# Editing a minibinder against a DUF4178 protein

The target was a DUF4178 domain-containing protein from Bacillota.

Target sequence: MREMIRNRNSITEYGLHDSRIKKITLADDHLVFTVDKVFHYSKSGEEQGFEAEVIFTRCHLEDCWVLVYDGVLSEEKFSGQRIAMQDFIQQYNHQEFEIITELHNGYSTFFVGWLWKNKIPVSAQVEIFNFGEMIIRIGQQFF

Starting binder sequence: MFKFANIPVVGVPSLESALEVLREMLRQTRAIRAALAEKDPDDPAVRHYENLERELEDAIADAERQIRAQ

The predicted pose of the binder on its target:
Amino acid sequence: MREMIRNRNSITEYGLHDSRIKKITLADDHLVFTVDKVFHYSKSGEEQGFEAEVIFTRCHLEDCWVLVYDGVLSEEKFSGQRIAMQDFIQQYNHQEFEIITELHNGYSTFFVGWLWKNKIPVSAQVEIFNFGEMIIRIGQQFF
Amino acid sequence: MFKFANIPVVGVPSLESALEVLREMLRQTRAIRAALAEKDPDDPAVRHYENLERELEDAIADAERQIRAQ
């Protein structure tokens, strides 16, 4: 596998739109997201998919949160819970998070999308703050 | 693939789609801040989402300028 540092202040050819977070683990101060794939978009617009992990270094769980809505996002009011990352990992270890939107600002990354409770999705937002890097470990190409 | 002020937006097919993403996120951020402030106006998270609202507003203004320049 190869690693690349994702500069969160710049445009990149790699994206996580439609990726699914399968597992979240903490190894020392590295918050590790096991995803089903990462996407690369060629200059001609062709989409390629790779095995991947997304790693946030120098990351503390108390700086990370997950908002889990009561339903699918269509409301003007927030109805749900703001959950500390440690509690989210413990409570939702069997559910996949489907990333629809990936946003960054400086030391923060936001994954907005769907938390799949069995076959029923709810809106959710992962908020990650870390002083280190965002690293994408890229493995075997699928397509 | 698009960057607006300090916010890169990834995985969208156009400037217009990126603007829609930013507007939706701003709407939800405002709703989250309002709900937190109603529960506890002194919660430090309120300021966090206020700051994010401001950054999203700047990004939206930048996206609107880029669309007008097309």

Every structure and binding effect described here was computed, and none was measured.

## L52Y

L52Y, in the binder's second helix, was predicted to be a large regression from the starting design. The original leucine rested against the target's F110, and with tyrosine in its place the binder could no longer be placed reliably on the target. A larger, stiffer side chain with a polar tip may not have fitted there, though there were no trustworthy new contacts to confirm this. The starting design remained the current lead.

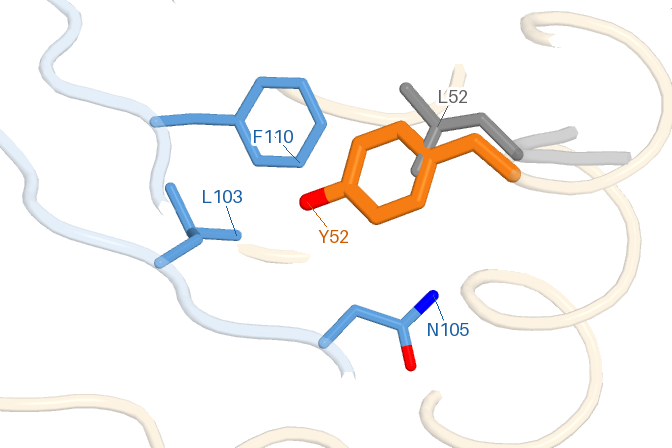
L52Y beside target residues L103, N105 and F110, with the old side chain in gray, the new one in orange and the target's residues in blue. These views use one predicted model apiece and draw its polar contacts as dashes; the text goes by what most predictions agree on, which may be fewer bonds.

## M1Q

With M1Q, at its N-terminus, the binder was predicted to hold the target more tightly. Methionine had only grazed the target's I11 and T12, whereas glutamine settled against I11 and hydrogen-bonded to the backbone of T12. A polar side chain probably suited this target loop better, since loops often leave backbone groups free for hydrogen bonding. This design became the current lead.

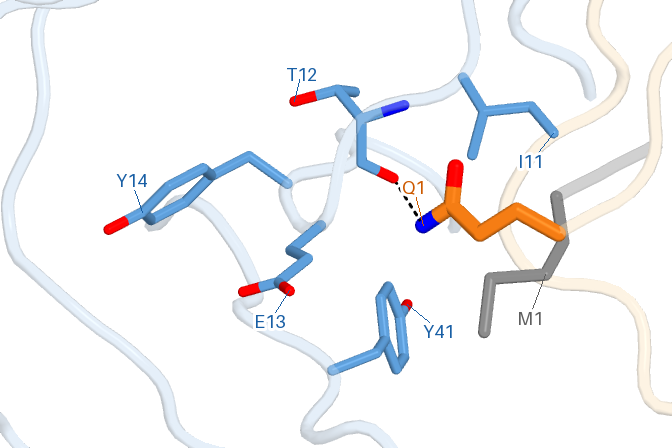
M1Q with target residues I11, T12, E13, Y14 and Y41.

## M25F

For M25F, in the binder's first helix, binding was expected to rise. In the current lead, methionine lay against the target's F110, V112 and Q125. Phenylalanine kept F110 and V112 and exchanged Q125 for L103, so its broad ring plausibly covered this hydrophobic patch of the target's strands better. Hydrogen bonds also appeared from binder Q28 to target Q125 and from binder H48 to target E127. The edit was carried forward.

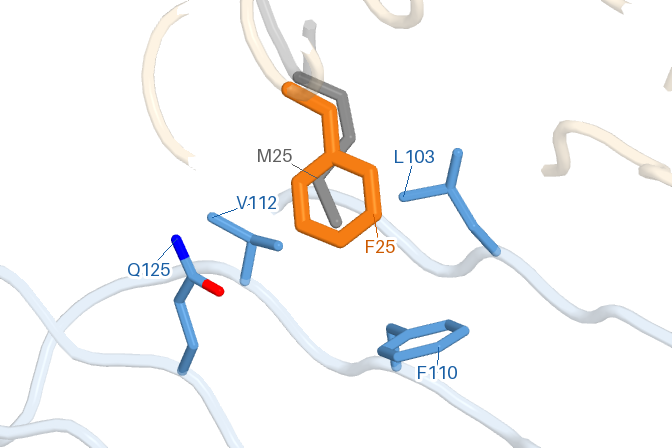
M25F with target residues L103, F110, V112 and Q125.

## P8Y

With P8Y applied to the binder's second strand, predicted binding was enhanced. Proline had touched the target's R8, N9 and H104. Tyrosine lay against R8 and hydrogen-bonded to its backbone, while its own backbone paired with that of H104. Proline lacks a backbone NH and fits poorly in strands, so removing it may have been what mattered.

Binder Q1 lost its contacts with target T12, and binder K3 lost its hydrogen bond to the backbone of target N9. Even so, P8Y joined M1Q/M25F in the current lead.

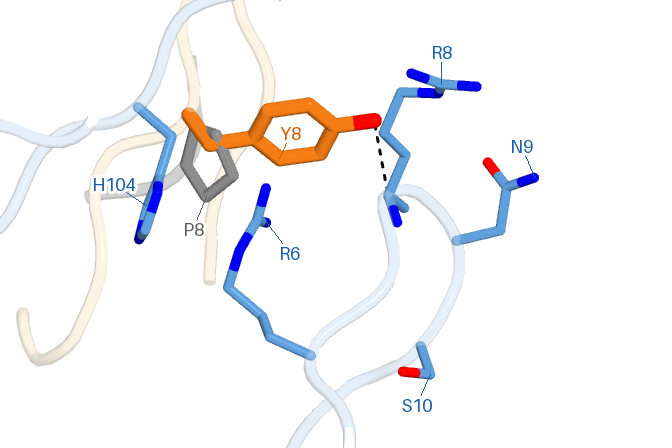
P8Y with target residues R6, R8, N9, S10 and H104.

## V10K

The design carrying V10K, further along that strand, roughly matched the current lead in predicted binding. Like valine, lysine lay against the target's E102 and paired with its backbone. It also reached target H104 and hydrogen-bonded to the backbones of N7 and S10. Those gains may have been offset by its positive charge sitting near target R6, and by the loss of hydrogen bonds from binder Q1 to R6 and from binder Y8 to the target's R8 backbone. Valine stayed.

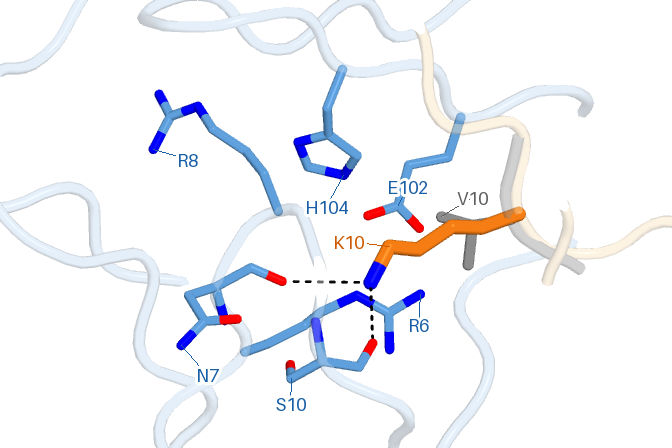
V10K with target residues R6, N7, S10, E102 and H104.

## Y8H

Y8H brought essentially no predicted change from the current lead. Histidine gave up tyrosine's contacts with the target's R8 and leaned on N9 instead, but it preserved the backbone hydrogen bond with target H104. That supported the idea that strand pairing counted for more here than the particular side chain. The edit was not kept.

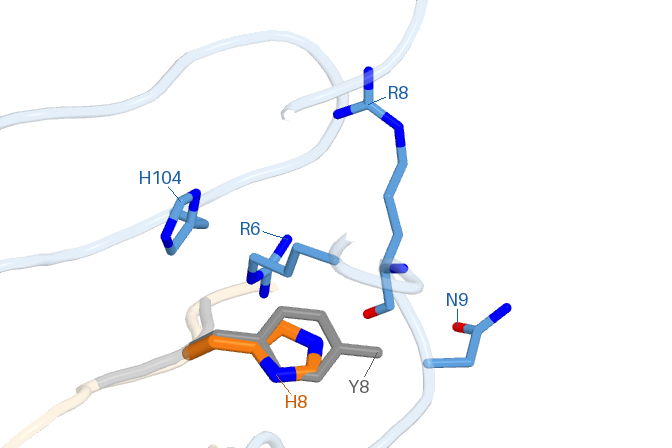
Y8H with target residues R6, R8, N9 and H104.

## Q28V

With Q28V, in the first helix, the binder was predicted to hold the target less tightly. Glutamine had hydrogen-bonded to the target's Y69 and Q125, while the shorter, nonpolar valine offered only a contact with L73. Binder R27 and H48 also lost their hydrogen bonds to the target, although binder Y49 gained one. The likely cost was removing an amide that could reach polar target groups beside the hydrophobic patch. Glutamine was retained.

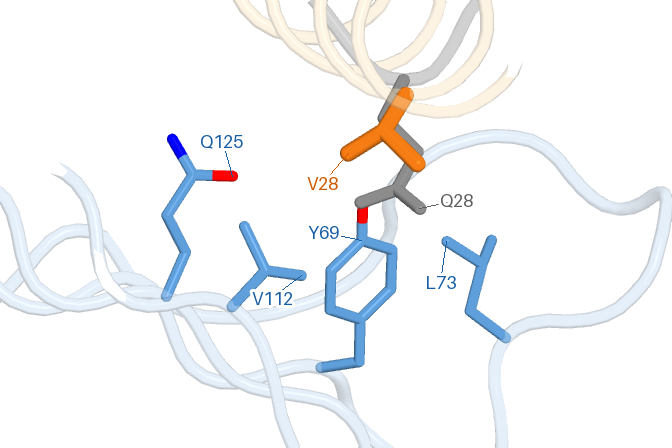
Q28V with target residues Y69, L73, V112 and Q125.

## Q1E

For Q1E, binding was expected to hold. In the current lead, the binder's glutamine hydrogen-bonded to the target's R6 and the backbone of S10. Glutamate instead formed a salt bridge with R6 and touched I11. At a presumably mobile chain end, where water competes for charged groups, the salt bridge may have been worth no more than the bonds it replaced. The current lead was unchanged.

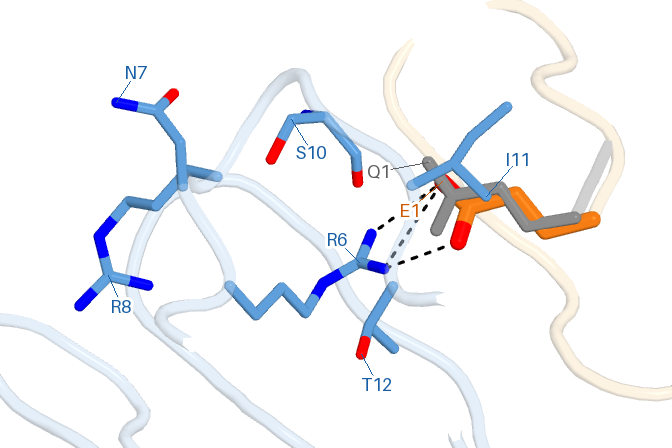
Q1E with target loop residues including R6, S10 and I11.

## I32L

With I32L applied to the first helix, modelled binding was maintained. Both isomers nestled against the target's L67 and F78, and leucine also reached R82. Contacts appeared elsewhere too, including binder A31 against target F78, without a clear benefit. Either side chain seemed to cover this hydrophobic spot adequately, and isoleucine stayed.

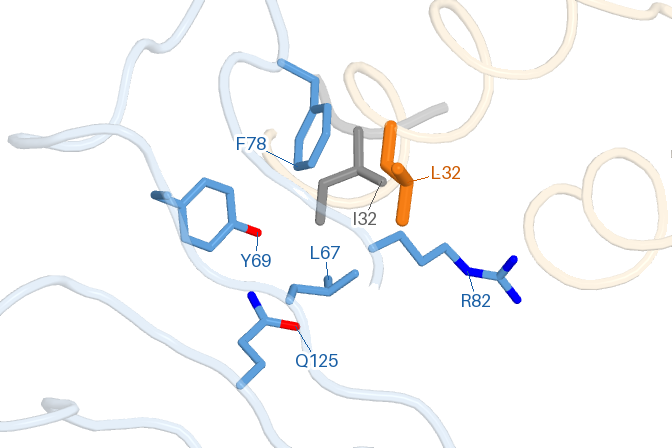
I32L with target residues L67, Y69, F78, R82 and Q125.

## V21S

The V21S design, also altered in the first helix, was computed to bind about as well as the current lead. Valine had rested on the target's L103, whereas the small, polar serine only brushed T101, and binder Y8 lost its contacts with target R8. Binder F25 still covered L103, which may explain why the valine was dispensable. The edit was set aside.

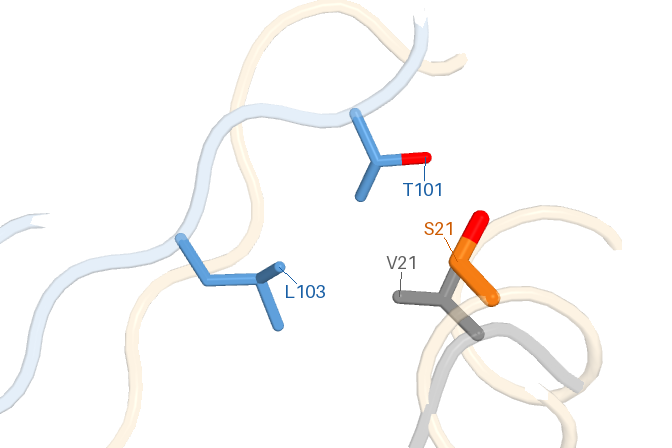
V21S with target residues T101 and L103.

## R27L

R27L, in the first helix, amounted to no real predicted change from the current lead. Arginine's hydrogen bond to the backbone of target E75 gave way to leucine lying against that residue. Binder Q28 lost its bond to target Y69, while binder Y49 gained one to target E127. These exchanges may have balanced out, or each may have mattered little. Arginine stayed.

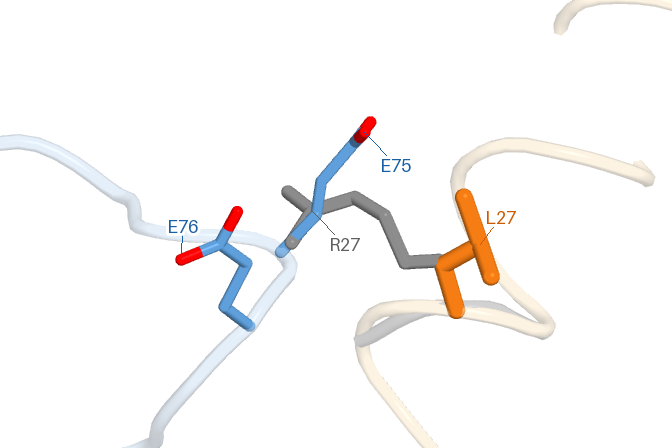
R27L with target residues E75 and E76.

## Y8Q

With Y8Q, the binder was predicted to hold the target about as tightly as before. Glutamine traded tyrosine's contacts with target R8 for hydrogen bonds to R6 and the backbone of S10, while binder Q1 lost its own bond to R6. The backbone pairing with target H104 survived again, suggesting that this position did not need an aromatic ring. Tyrosine remained in the current lead.

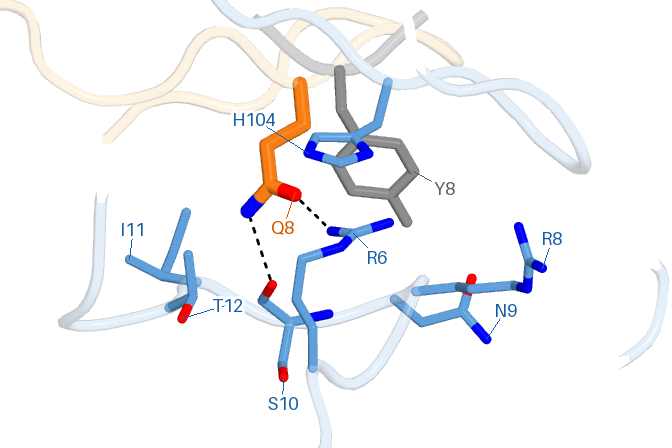
Y8Q with target residues including R6, R8, S10 and H104.

## V9E

For V9E, in the second strand, binding was expected to stay level. Valine had made only glancing contact with the target's E102 and L103. Glutamate lay more fully against L103, while binder V21 lost its contact there and binder Q1 lost its bond to target R6. The position evidently tolerated a charge without profiting from it, and the edit was not kept.

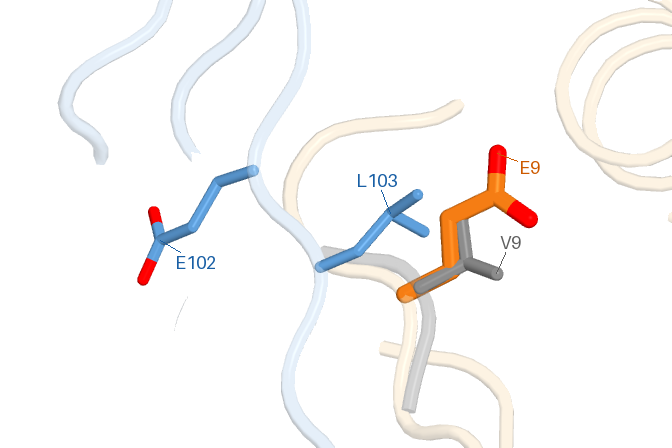
V9E with target residues E102 and L103.

## V9N

With V9N applied at the same position, predicted binding was reduced. Valine's light contacts with target E102 and L103 were replaced by a faint one with H17, and binder Y8 lost its hydrogen bond to the target's R8 backbone. The contacts did not explain the drop, since other designs lost that bond harmlessly. One possibility is that asparagine, which favors strands less than valine does, unsettled the binder's strand in a way glutamate did not. Valine stayed.

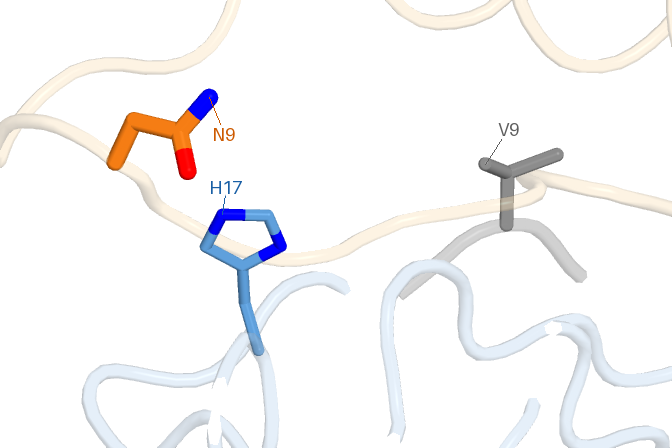
V9N with target residue H17, the old binder laid onto the new pose.

## E38D

The design with E38D, near the end of the first helix, matched the current lead in predicted binding. Glutamate had only skimmed the target's K77, and the shorter aspartate made no lasting contact with the target. Despite the opposite charges, that pairing had probably contributed little. The edit was not carried forward.

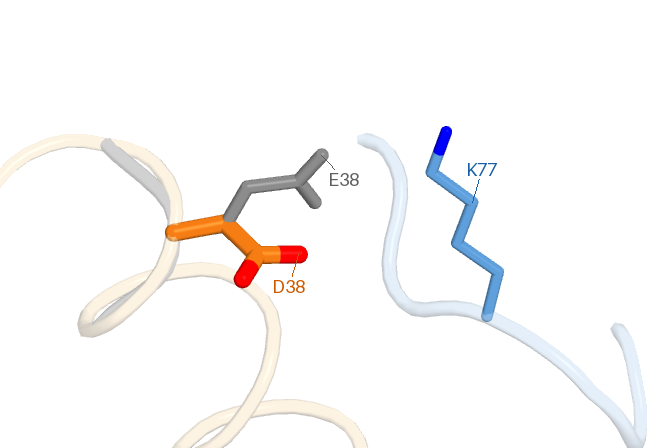
E38D with target residue K77.

## I32V

I32V was predicted to make little difference relative to the current lead. Valine, a carbon smaller than isoleucine, still sat against the target's L67 and F78, although binder Q28 lost its hydrogen bond to target Y69. Together with I32L, this suggested that the site accepted aliphatic side chains of several shapes. Isoleucine was retained.

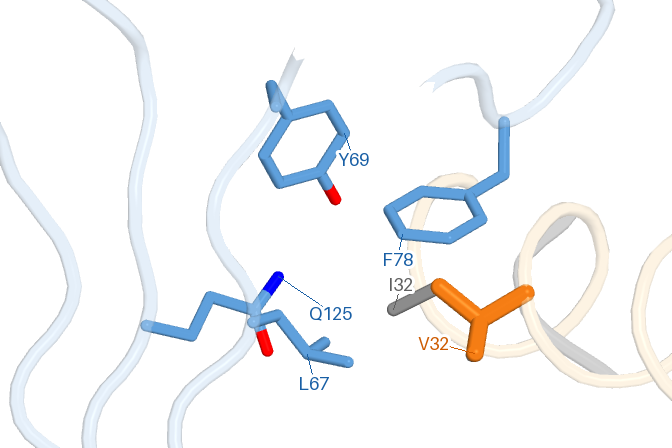
I32V with target residues L67, Y69, F78 and Q125.

## H48S

With H48S, in the second helix, the binder's modelled grip on the target was about the same. Histidine had hydrogen-bonded to the target's E127, while serine found no consistent partner. Neighboring binder Y49 now touched E127 and hydrogen-bonded to it, which may have made up for the loss. Histidine stayed.

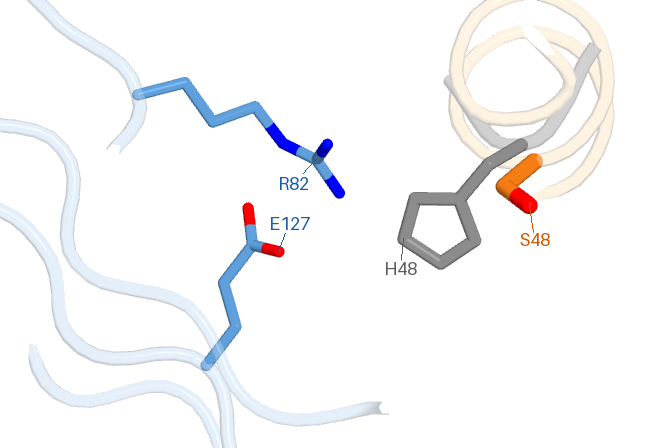
H48S with target residues R82 and E127.

## R27E

For R27E, binding was expected to hold steady. Arginine's bond to the backbone of target E75 disappeared, and glutamate made no persistent target contact. Binder V21 also lost touch with target L103, and binder Q28 lost its bond to target Y69. Since even a charge reversal near the target's acidic E75 and E76 was tolerated, this position was probably peripheral. The edit was set aside.

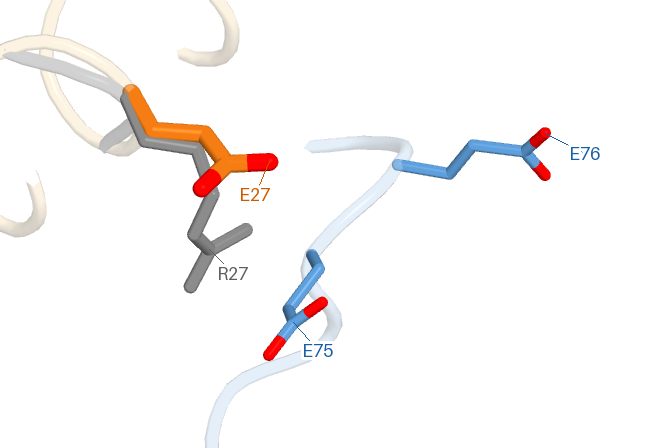
R27E with target residues E75 and E76.

## Q1H

With Q1H applied, computed binding was maintained. Histidine rested on the target's I11 and lacked glutamine's hydrogen bonds to R6 and the S10 backbone, while binder Y8 picked up a contact with target N9. As glutamine, glutamate and histidine all fared alike, no particular hydrogen bond from this position seemed essential. Glutamine stayed.

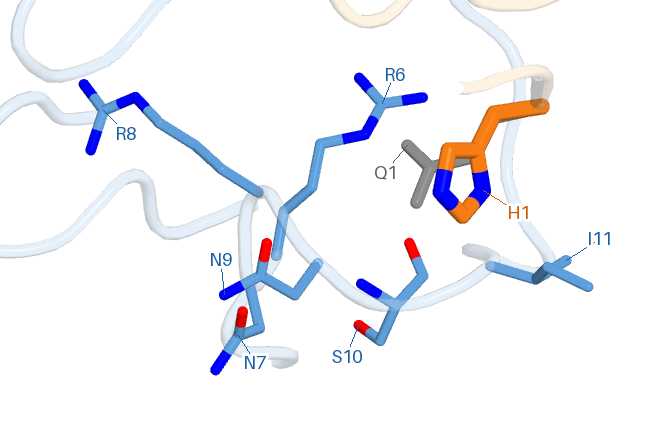
Q1H with the target loop from R6 to I11.

## The final design: M1Q/P8Y/M25F

The best design overall carried M1Q/P8Y/M25F. It was predicted to bind far better than the starting design, and its interface was modelled with confidence.

Final binder sequence: QFKFANIYVVGVPSLESALEVLREFLRQTRAIRAALAEKDPDDPAVRHYENLERELEDAIADAERQIRAQ

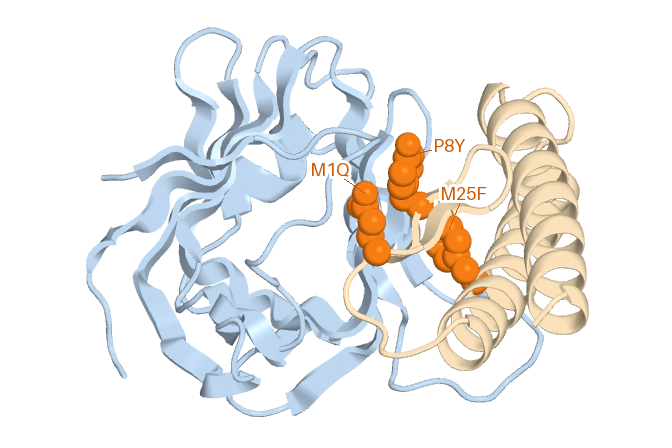
The whole final complex, with the target in pale blue, the binder in pale orange and the side chains changed by M1Q/P8Y/M25F as orange spheres.

## What this target wants from a binder

The predictions favor hydrophobic cover for the target's L103, F110 and V112, with phenylalanine at binder position 25 and leucine at 52. The patch at target L67 and F78 accepted isoleucine, leucine or valine at binder position 32. At binder position 28 they favor glutamine, whose bond to target Q125 may matter most, since its bond to Y69 was lost in other designs without harm.

They also favor a binder strand that pairs, through positions 8 and 10, with the backbones of target H104 and E102. Tyrosine, histidine and glutamine all served at binder position 8. At binder position 1, glutamine improved on methionine, and the other polar residues tried did about as well. Binder positions 10, 21, 27, 38 and 48 tolerated the edits made there but gained nothing.

On the binder, the predictions argue against proline at 8, asparagine at 9, valine at 28 and, most strongly, tyrosine at 52.